# Design review: a nanobody against a Dehalococcoidia DUF2007 domain-containing protein

Target sequence: MIEVYKAKGELEAQIIKGMLDSYNIPSVLRSNAASSVHSFVFDGMGEVRVMVPESFAEEATNIINAEYQSDSLKQQEEE

Starting nanobody (VHH): EVQLVESGGGVVQPGGSLRLSCVASRIISSDSAMAWYRQTPGNQRDWLATINAGGRTHYADSVKGRFTVSRDNAKNTVYLQMNSLRPEDTALYYCRDRLHNYWGQGTLVTVSS

Structure prediction before any mutation:
């Protein structure tokens, strides 16, 4: 498993995971803090790592860059 | 058991075009993301293109703008249109059913003058 995205919080992480799930790419979410439940704020300031098998890394990164880091998803959050 | 059969491979000159087909044996593949890969001797399979059940597509940088993936769910078929072919596109081409993790046997594409 390797990291393809660092989400700023669980909501963003779930958006990325849902995007990858629509392509049937297996992914897991990991936080740096073992106590993420106890604080709701991770030590990485809510950082959640999106992890995929190495064989899916190129494709997952491509999808994220094309679909999430495009203006359409950012505009949804601002608008 | 899902079986995937690729076809449409052959020999073509540089700059030419080919359309590959991948026929699935079950309707359930229409609910799966489908992907195309290629492999040259001594190397791992390289991801080329993916189309999800909703029809959204993604391409590796090496083929973006030249290859187009599409699907016809009524025929349980996925296509790969390959344009502006180059000698480095010579490979064995595979399709993959993502939901069920099945692979086809591959179809050979040779691009040479």
């Amino acid at each position: 498993m390797i990291e393809v995205y660092k989400a700023k919080g669980e909501l963003e992480a779930q958006i990325i995971k849902g995007m990858l799930d629509s392509y049937n790419i297996p992914s897991v979410l990991r936080s740096n803090a073992a106590s993420s439940v106890h604080s709701f704020v991770f030590d990485g300031m809510g950082e959640v790592r999106v992890m995929v098998p190495e064989s899916f890394a190129e494709e997952a990164t491509n999808i994220i860059n094309a679909e999430y880091q495009s203006d359409s998803l950012k505009q949804q959050e601002e608008e | 058991e899902v079986q995937l059969v690729e076809s449409g491979g052959g020999v073509v000159q540089p700059g030419g075009s080919l359309r590959l087909s991948c026929v699935a044996s079950r309707i359930i593949s229409s609910d799966s993301a489908m992907a195309w890969y290629r492999q040259t001797p001594g190397n791992q399979r390289d991801w080329l293109a993916t189309i999800n059940a909703g029809g959204r597509t993604h391409y590796a940088d090496s083929v973006k703008g030249r290859f187009t993936v599409s699907r016809d769910n009524a025929k349980n078929t996925v296509y790969l249109q390959m344009n502006s072919l180059r000698p480095e596109d010579t490979a064995l081409y595979y399709c993959r059913d993502r939901l069920h993790n099945y692979w086809g046997q591959g179809t050979l594409v040779t691009v040479s003058s």

The site combined helical target residues (Ser22, Tyr23, Ser55, Phe56, Glu58, Glu59, Asn62, Ile63, Ala66 and Glu67) with loop residues Asn24 and Ile25. The nanobody met it with all three CDRs and framework Trp47. Numbering is sequential along each chain rather than following an antibody scheme. All structures and outcomes were computed, and none was confirmed by experiment.

## CDR3 and the target's Tyr23–Asn24 segment

In step 1, with T57M and R98N, predicted binding improved. Binder Arg98 in CDR3 had hydrogen-bonded to the target's Tyr23 backbone, packed against Asn24 and Phe56, and formed a salt bridge with Glu59. The shorter Asn98 kept these partners, with a hydrogen bond replacing the salt bridge. Binder Tyr37 gained a hydrogen bond to target Glu59, while binder His58 lost one to Asn62. CDR2 position 57 made no steady contact either way, but neither replacement was isolated. Both were carried forward in the new running best.

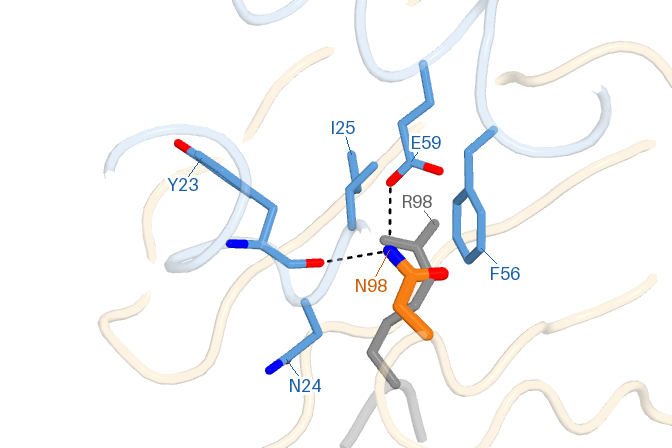
R98N beside target Tyr23, Asn24, Phe56 and Glu59, with the old side chain gray, the new one orange and target residues blue. Dashes in these pictures mark polar contacts in a single prediction; the text follows the consensus of the predictions, so the two can differ.

The step 2 sequence, containing D31N and N98T, was predicted to bind far more loosely. Binder Thr98 held only target Asn24, giving up Tyr23, Phe56 and Glu59, and binder Arg96 lost its hydrogen bonds to target Ser55. Threonine may have lacked the amide's reach, though CDR1 position 31 also lost its faint touch on Asn24.

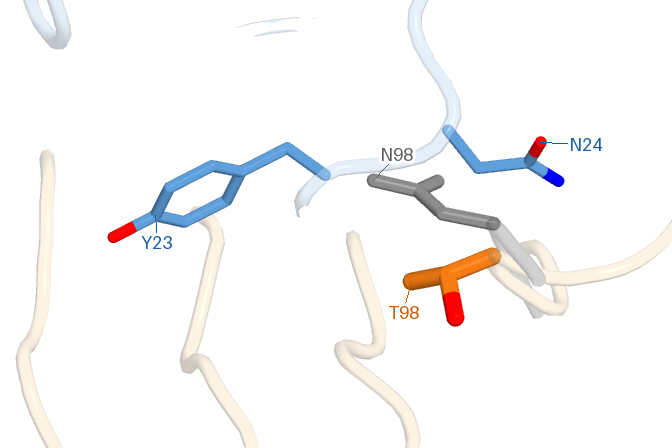
N98T near target Tyr23 and Asn24, with the old binder laid onto the new pose.

## CDR2 and its neighbors along the site

T50K, in step 3, gave much weaker predicted binding than the running best. Binder Thr50 in CDR2 had hydrogen-bonded to and packed against target Glu59. Lysine might seem a natural partner for glutamate, but the variant could not be placed reliably, perhaps because the space suited only a short side chain.

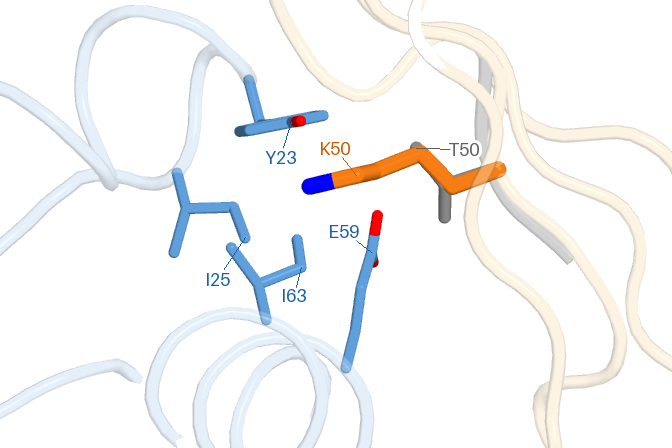
T50K laid onto the earlier pose, near target Tyr23, Ile25, Glu59 and Ile63.

After A33V and R96K in step 4, the modelled interface was plausibly less stable. Binder Val33 in CDR1 still packed against target Tyr23 and Asn24 but lost alanine's backbone hydrogen bond to Asn24. In CDR3, Arg96 had hydrogen-bonded to target Ser55 and leaned on Phe56, whereas Lys96 only grazed Phe56. Charge alone apparently could not stand in for the broad guanidinium group, although either replacement could have caused the decline.

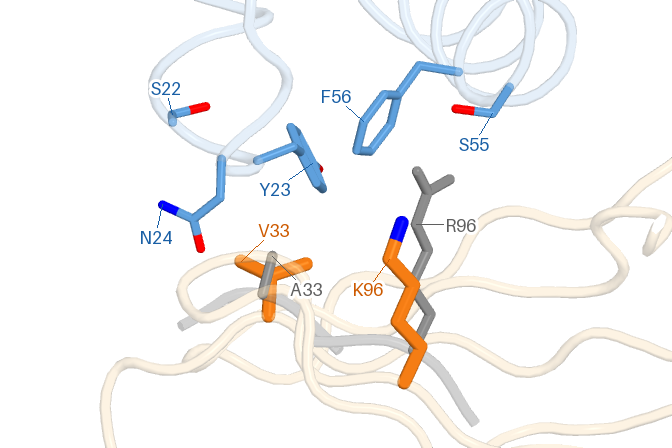
A33V and R96K with target Tyr23, Asn24, Ser55 and Phe56.

When it came to R56T and Y59N in step 5, predicted binding got worse. Binder Arg56 in CDR2 had lain against target Tyr23 and formed a salt bridge with Glu67; the short, neutral threonine hardly reached either. Binder position 59 lost only a marginal contact with target Asn62, making the salt bridge the likelier cost.

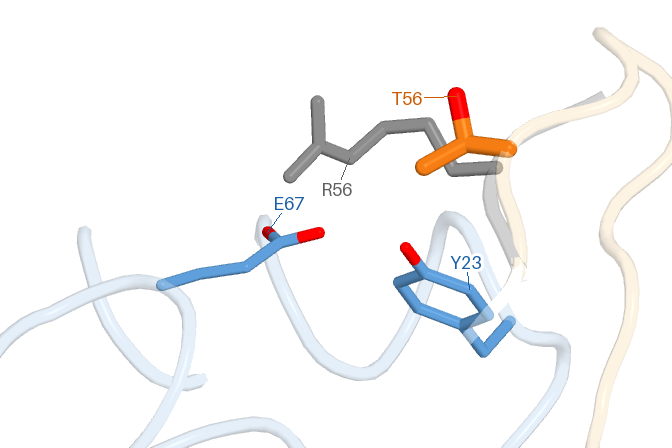
R56T beside target Tyr23 and Glu67.

The sequence containing L99D, step 6, was predicted to bind far more loosely. Both leucine and aspartate at this CDR3 position packed against target Asn24, so the contacts did not explain the drop. Adding negative charge against an acidic target, or losing nonpolar surface, may have been responsible.

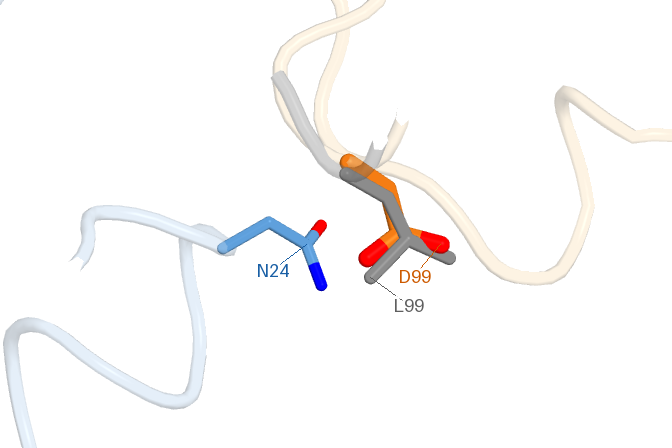
L99D beside target Asn24.

With H58N in step 7, the binder was expected to hold the target about as well as the running best, which stayed unchanged. Binder Asn58 in CDR2 preserved histidine's hydrogen bonds to target Tyr23 and Glu67 and its packing against Ile63. It no longer packed against Tyr23 or Glu67, but binder Thr50 gained contact with Tyr23. Hydrogen bonding seemed to matter more here than the ring.

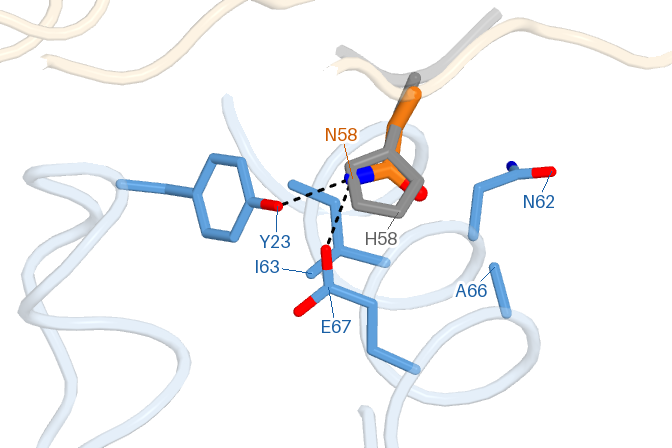
H58N among target Tyr23, Asn62, Ile63 and Glu67.

## The CDR3 contacts and the CDR2 rim

After N98E and L99F in step 8, the modelled interface was plausibly far less stable, and no dependable pose emerged. Binder Glu98 would have put a negative charge where asparagine had bonded to target Glu59, and Phe99 would have added bulk beside target Asn24. Either could have disrupted the fit.

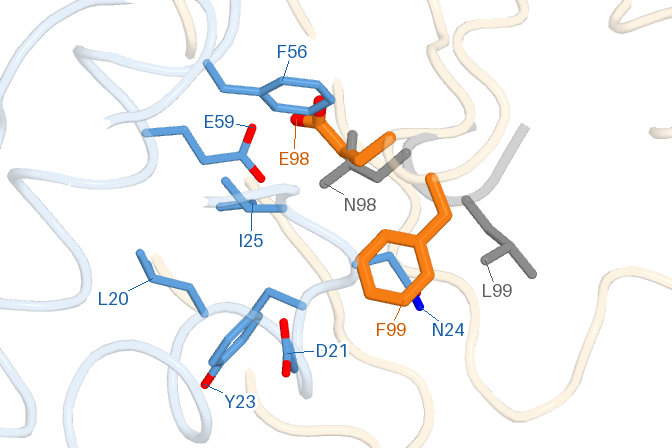
N98E and L99F laid onto the earlier pose, near target Tyr23, Asn24, Phe56 and Glu59.

With Y59H and N98V in step 9, predicted binding became much worse. Binder His59 gained a backbone hydrogen bond to target Asn62. Binder Val98 still packed against target Asn24 and Phe56, but its nonpolar side chain could not replace the hydrogen bonds to Tyr23 and Glu59, the likelier source of the loss. Binder Arg96 also let go of the target's Ser55 backbone.

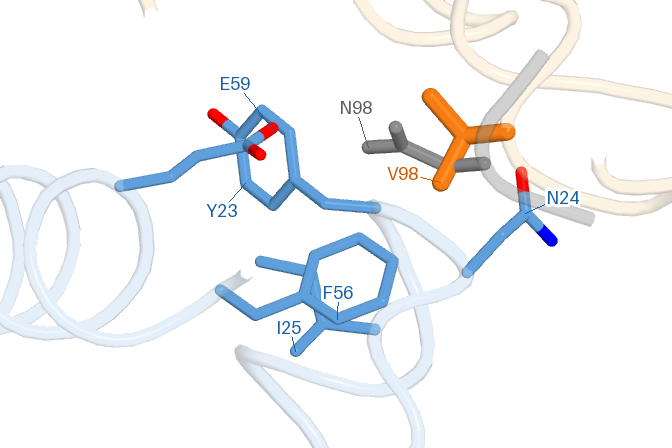
N98V with target Tyr23, Asn24, Phe56 and Glu59.

The step 10 sequence, containing Y59L, bound with roughly unchanged predicted tightness and was not carried forward. Binder Tyr59 had only brushed target Asn62, and leucine made no steady contact, suggesting that this side chain contributed little.

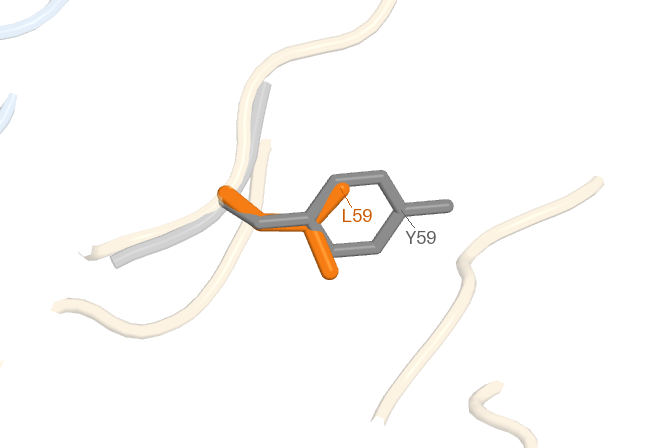
Y59L, with no target residue close enough to be drawn.

N52V with R56I, in step 11, gave looser predicted binding than the running best. In CDR2, binder Val52 packed against target Tyr23 as asparagine had. Binder Ile56 lost the salt bridge to target Glu67 and most of its contact with Tyr23, and binder Thr50 stopped packing against Glu59. The lost charge pair was again a plausible cause, though not isolated.

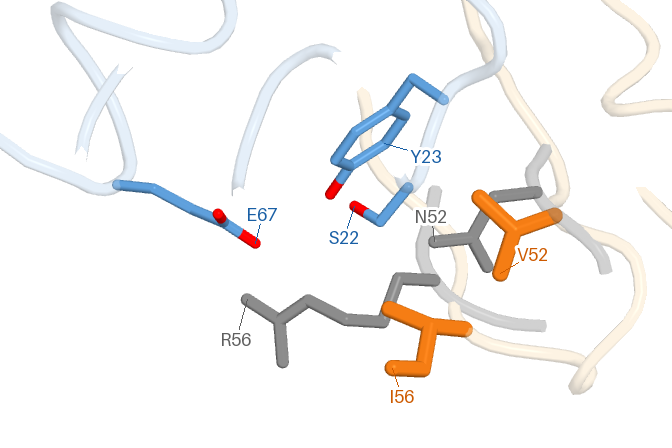
N52V and R56I with target Ser22, Tyr23 and Glu67.

After R56L and L99V in step 12, the modelled interface was plausibly less stable. Binder Leu56 kept the packing against target Tyr23, and Val99 kept that against Asn24. The visible loss was the salt bridge to target Glu67, which a hydrocarbon side chain cannot form.

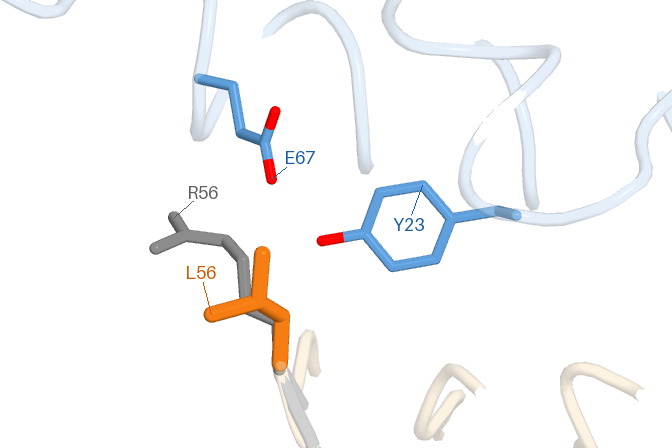
R56L beside target Tyr23 and Glu67.

## CDR1 and the contacts around target Tyr23 and Asn24

As for S32R in step 13, predicted binding got worse. Serine and arginine at this CDR1 position both just skimmed target Asn24. The larger, charged residue found no new partner, and the contacts left the decline unexplained.

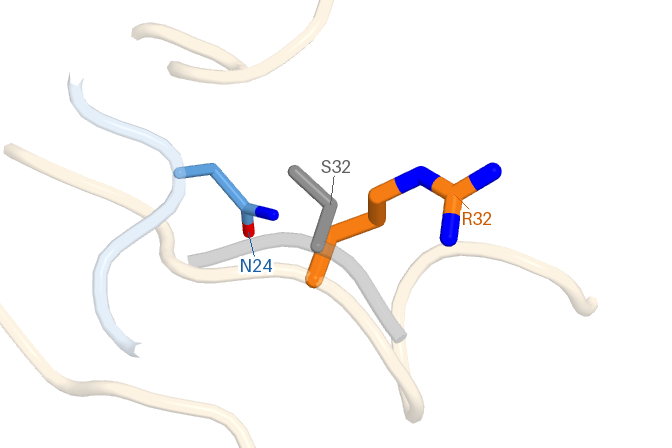
S32R near target Asn24.

The sequence containing S29I, step 14, was predicted to bind more tightly and became the running best. Neither residue at this CDR1 position touched the target steadily, so contacts did not account for the gain. An indirect effect on loop shape was one possibility.

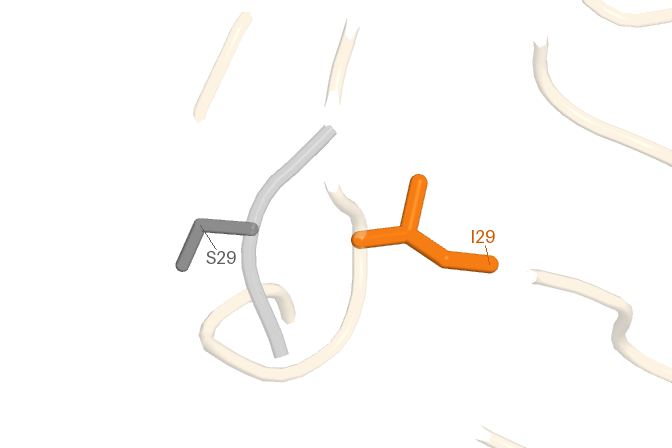
S29I, with no target residue near enough to be drawn.

D31Y with N98L, in step 15, was expected to bind far more loosely than the new running best. Binder Tyr31 grazed target Asn24 as aspartate had. Leucine, close to asparagine in size but nonpolar, kept only target Phe56 among position 98's partners. Binder Arg96 lost its hydrogen bonds to target Ser55, and binder Trp47 its backbone hydrogen bond to Glu58. This again suggested that position 98 needed an amide's chemistry as well as its shape.

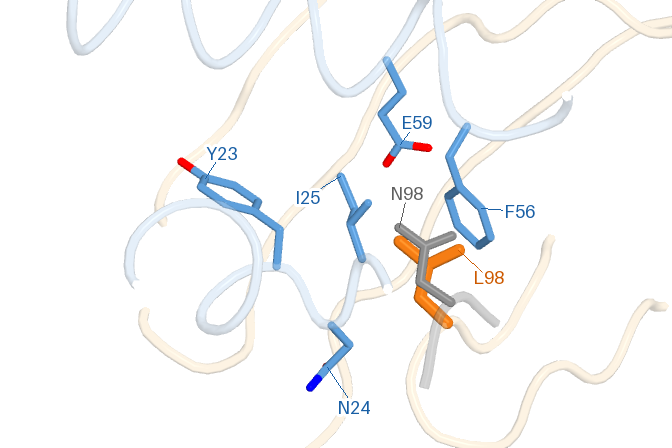
N98L with target Tyr23, Asn24, Phe56 and Glu59.

After R56L alone in step 16, the modelled interface was plausibly less stable. Binder Leu56 made only glancing contact with target Tyr23 and Glu67, and the salt bridge was gone. This isolated a cost of removing arginine, consistent with the earlier paired replacements.

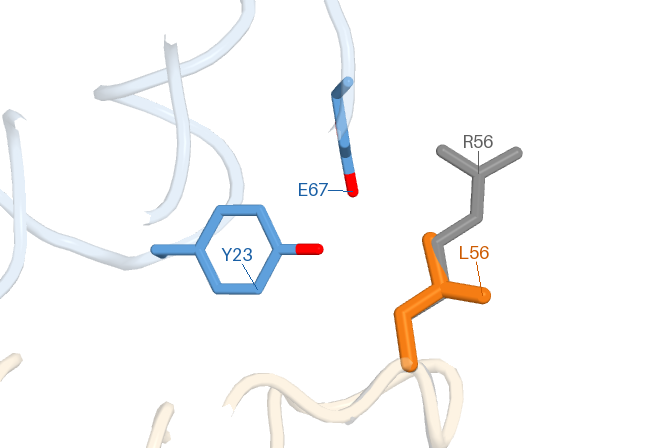
R56L near target Tyr23 and Glu67.

When it came to A33F and L99R in step 17, predicted binding got much worse, with no trustworthy pose. Binder Ala33 had sat against target Tyr23 and Asn24, and Leu99 against Asn24. Larger residues may have crowded that segment, though their effects could not be separated.

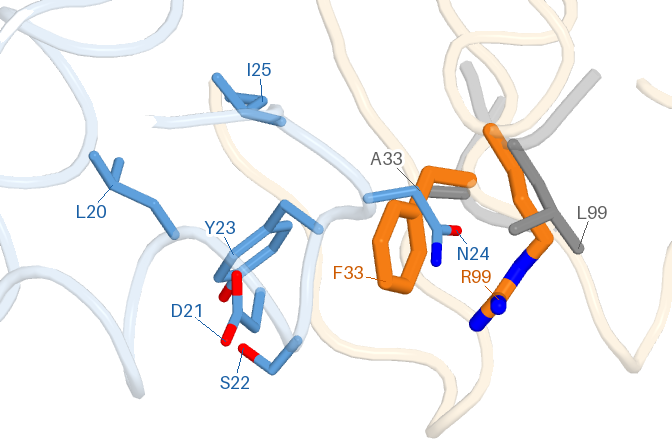
A33F and L99R laid onto the earlier pose, near target Ser22, Tyr23, Asn24 and Ile25.

## The complex as a whole

The best design came from step 14 and carried S29I, T57M and R98N. Its predicted binding was far better than the start's, with moderate confidence in the modelled interface.

Final sequence: EVQLVESGGGVVQPGGSLRLSCVASRIIISDSAMAWYRQTPGNQRDWLATINAGGRMHYADSVKGRFTVSRDNAKNTVYLQMNSLRPEDTALYYCRDNLHNYWGQGTLVTVSS

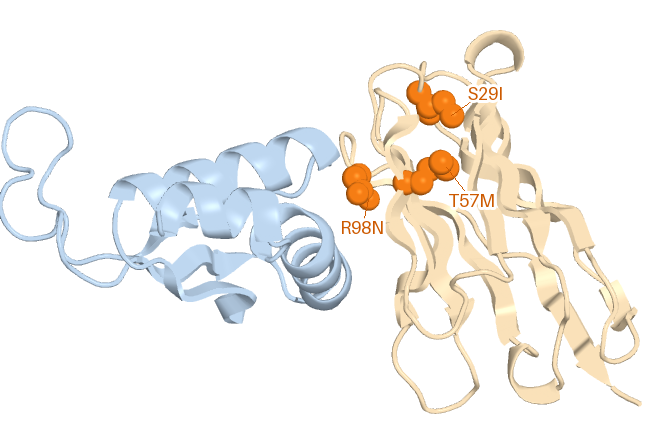
The final complex, with the target pale blue, the binder pale orange and side chains that differ from the start as orange spheres.

## What the predictions favored

The predictions favored a polar network across target Tyr23, Asn24, Ser55, Glu59 and Glu67, supported by packing against Tyr23 and Phe56. At binder position 98 they favored asparagine, bridging the target's Tyr23 backbone and Glu59. Every variant with threonine, valine, leucine or glutamate there fared far worse, though each carried a second replacement.

Elsewhere on the binder, they favored arginine at 56 for target Glu67, a short polar residue at 50 for Glu59, and histidine or asparagine at 58 for Tyr23 and Glu67. On evidence from paired replacements, they also favored arginine at 96 for target Ser55 and alanine at 33. Leucine suited position 99, and isoleucine at 29 helped without visible contact. Binder Tyr37 and Trp47 supported the interface around target Glu59 but were never varied, while position 59 of the binder tolerated leucine.

The predictions argued against aspartate at binder position 99, lysine at 50, arginine at 32 and, less certainly, extra bulk at 33. Although the site was acidic, positive charge was favored only where it fitted and reached a partner.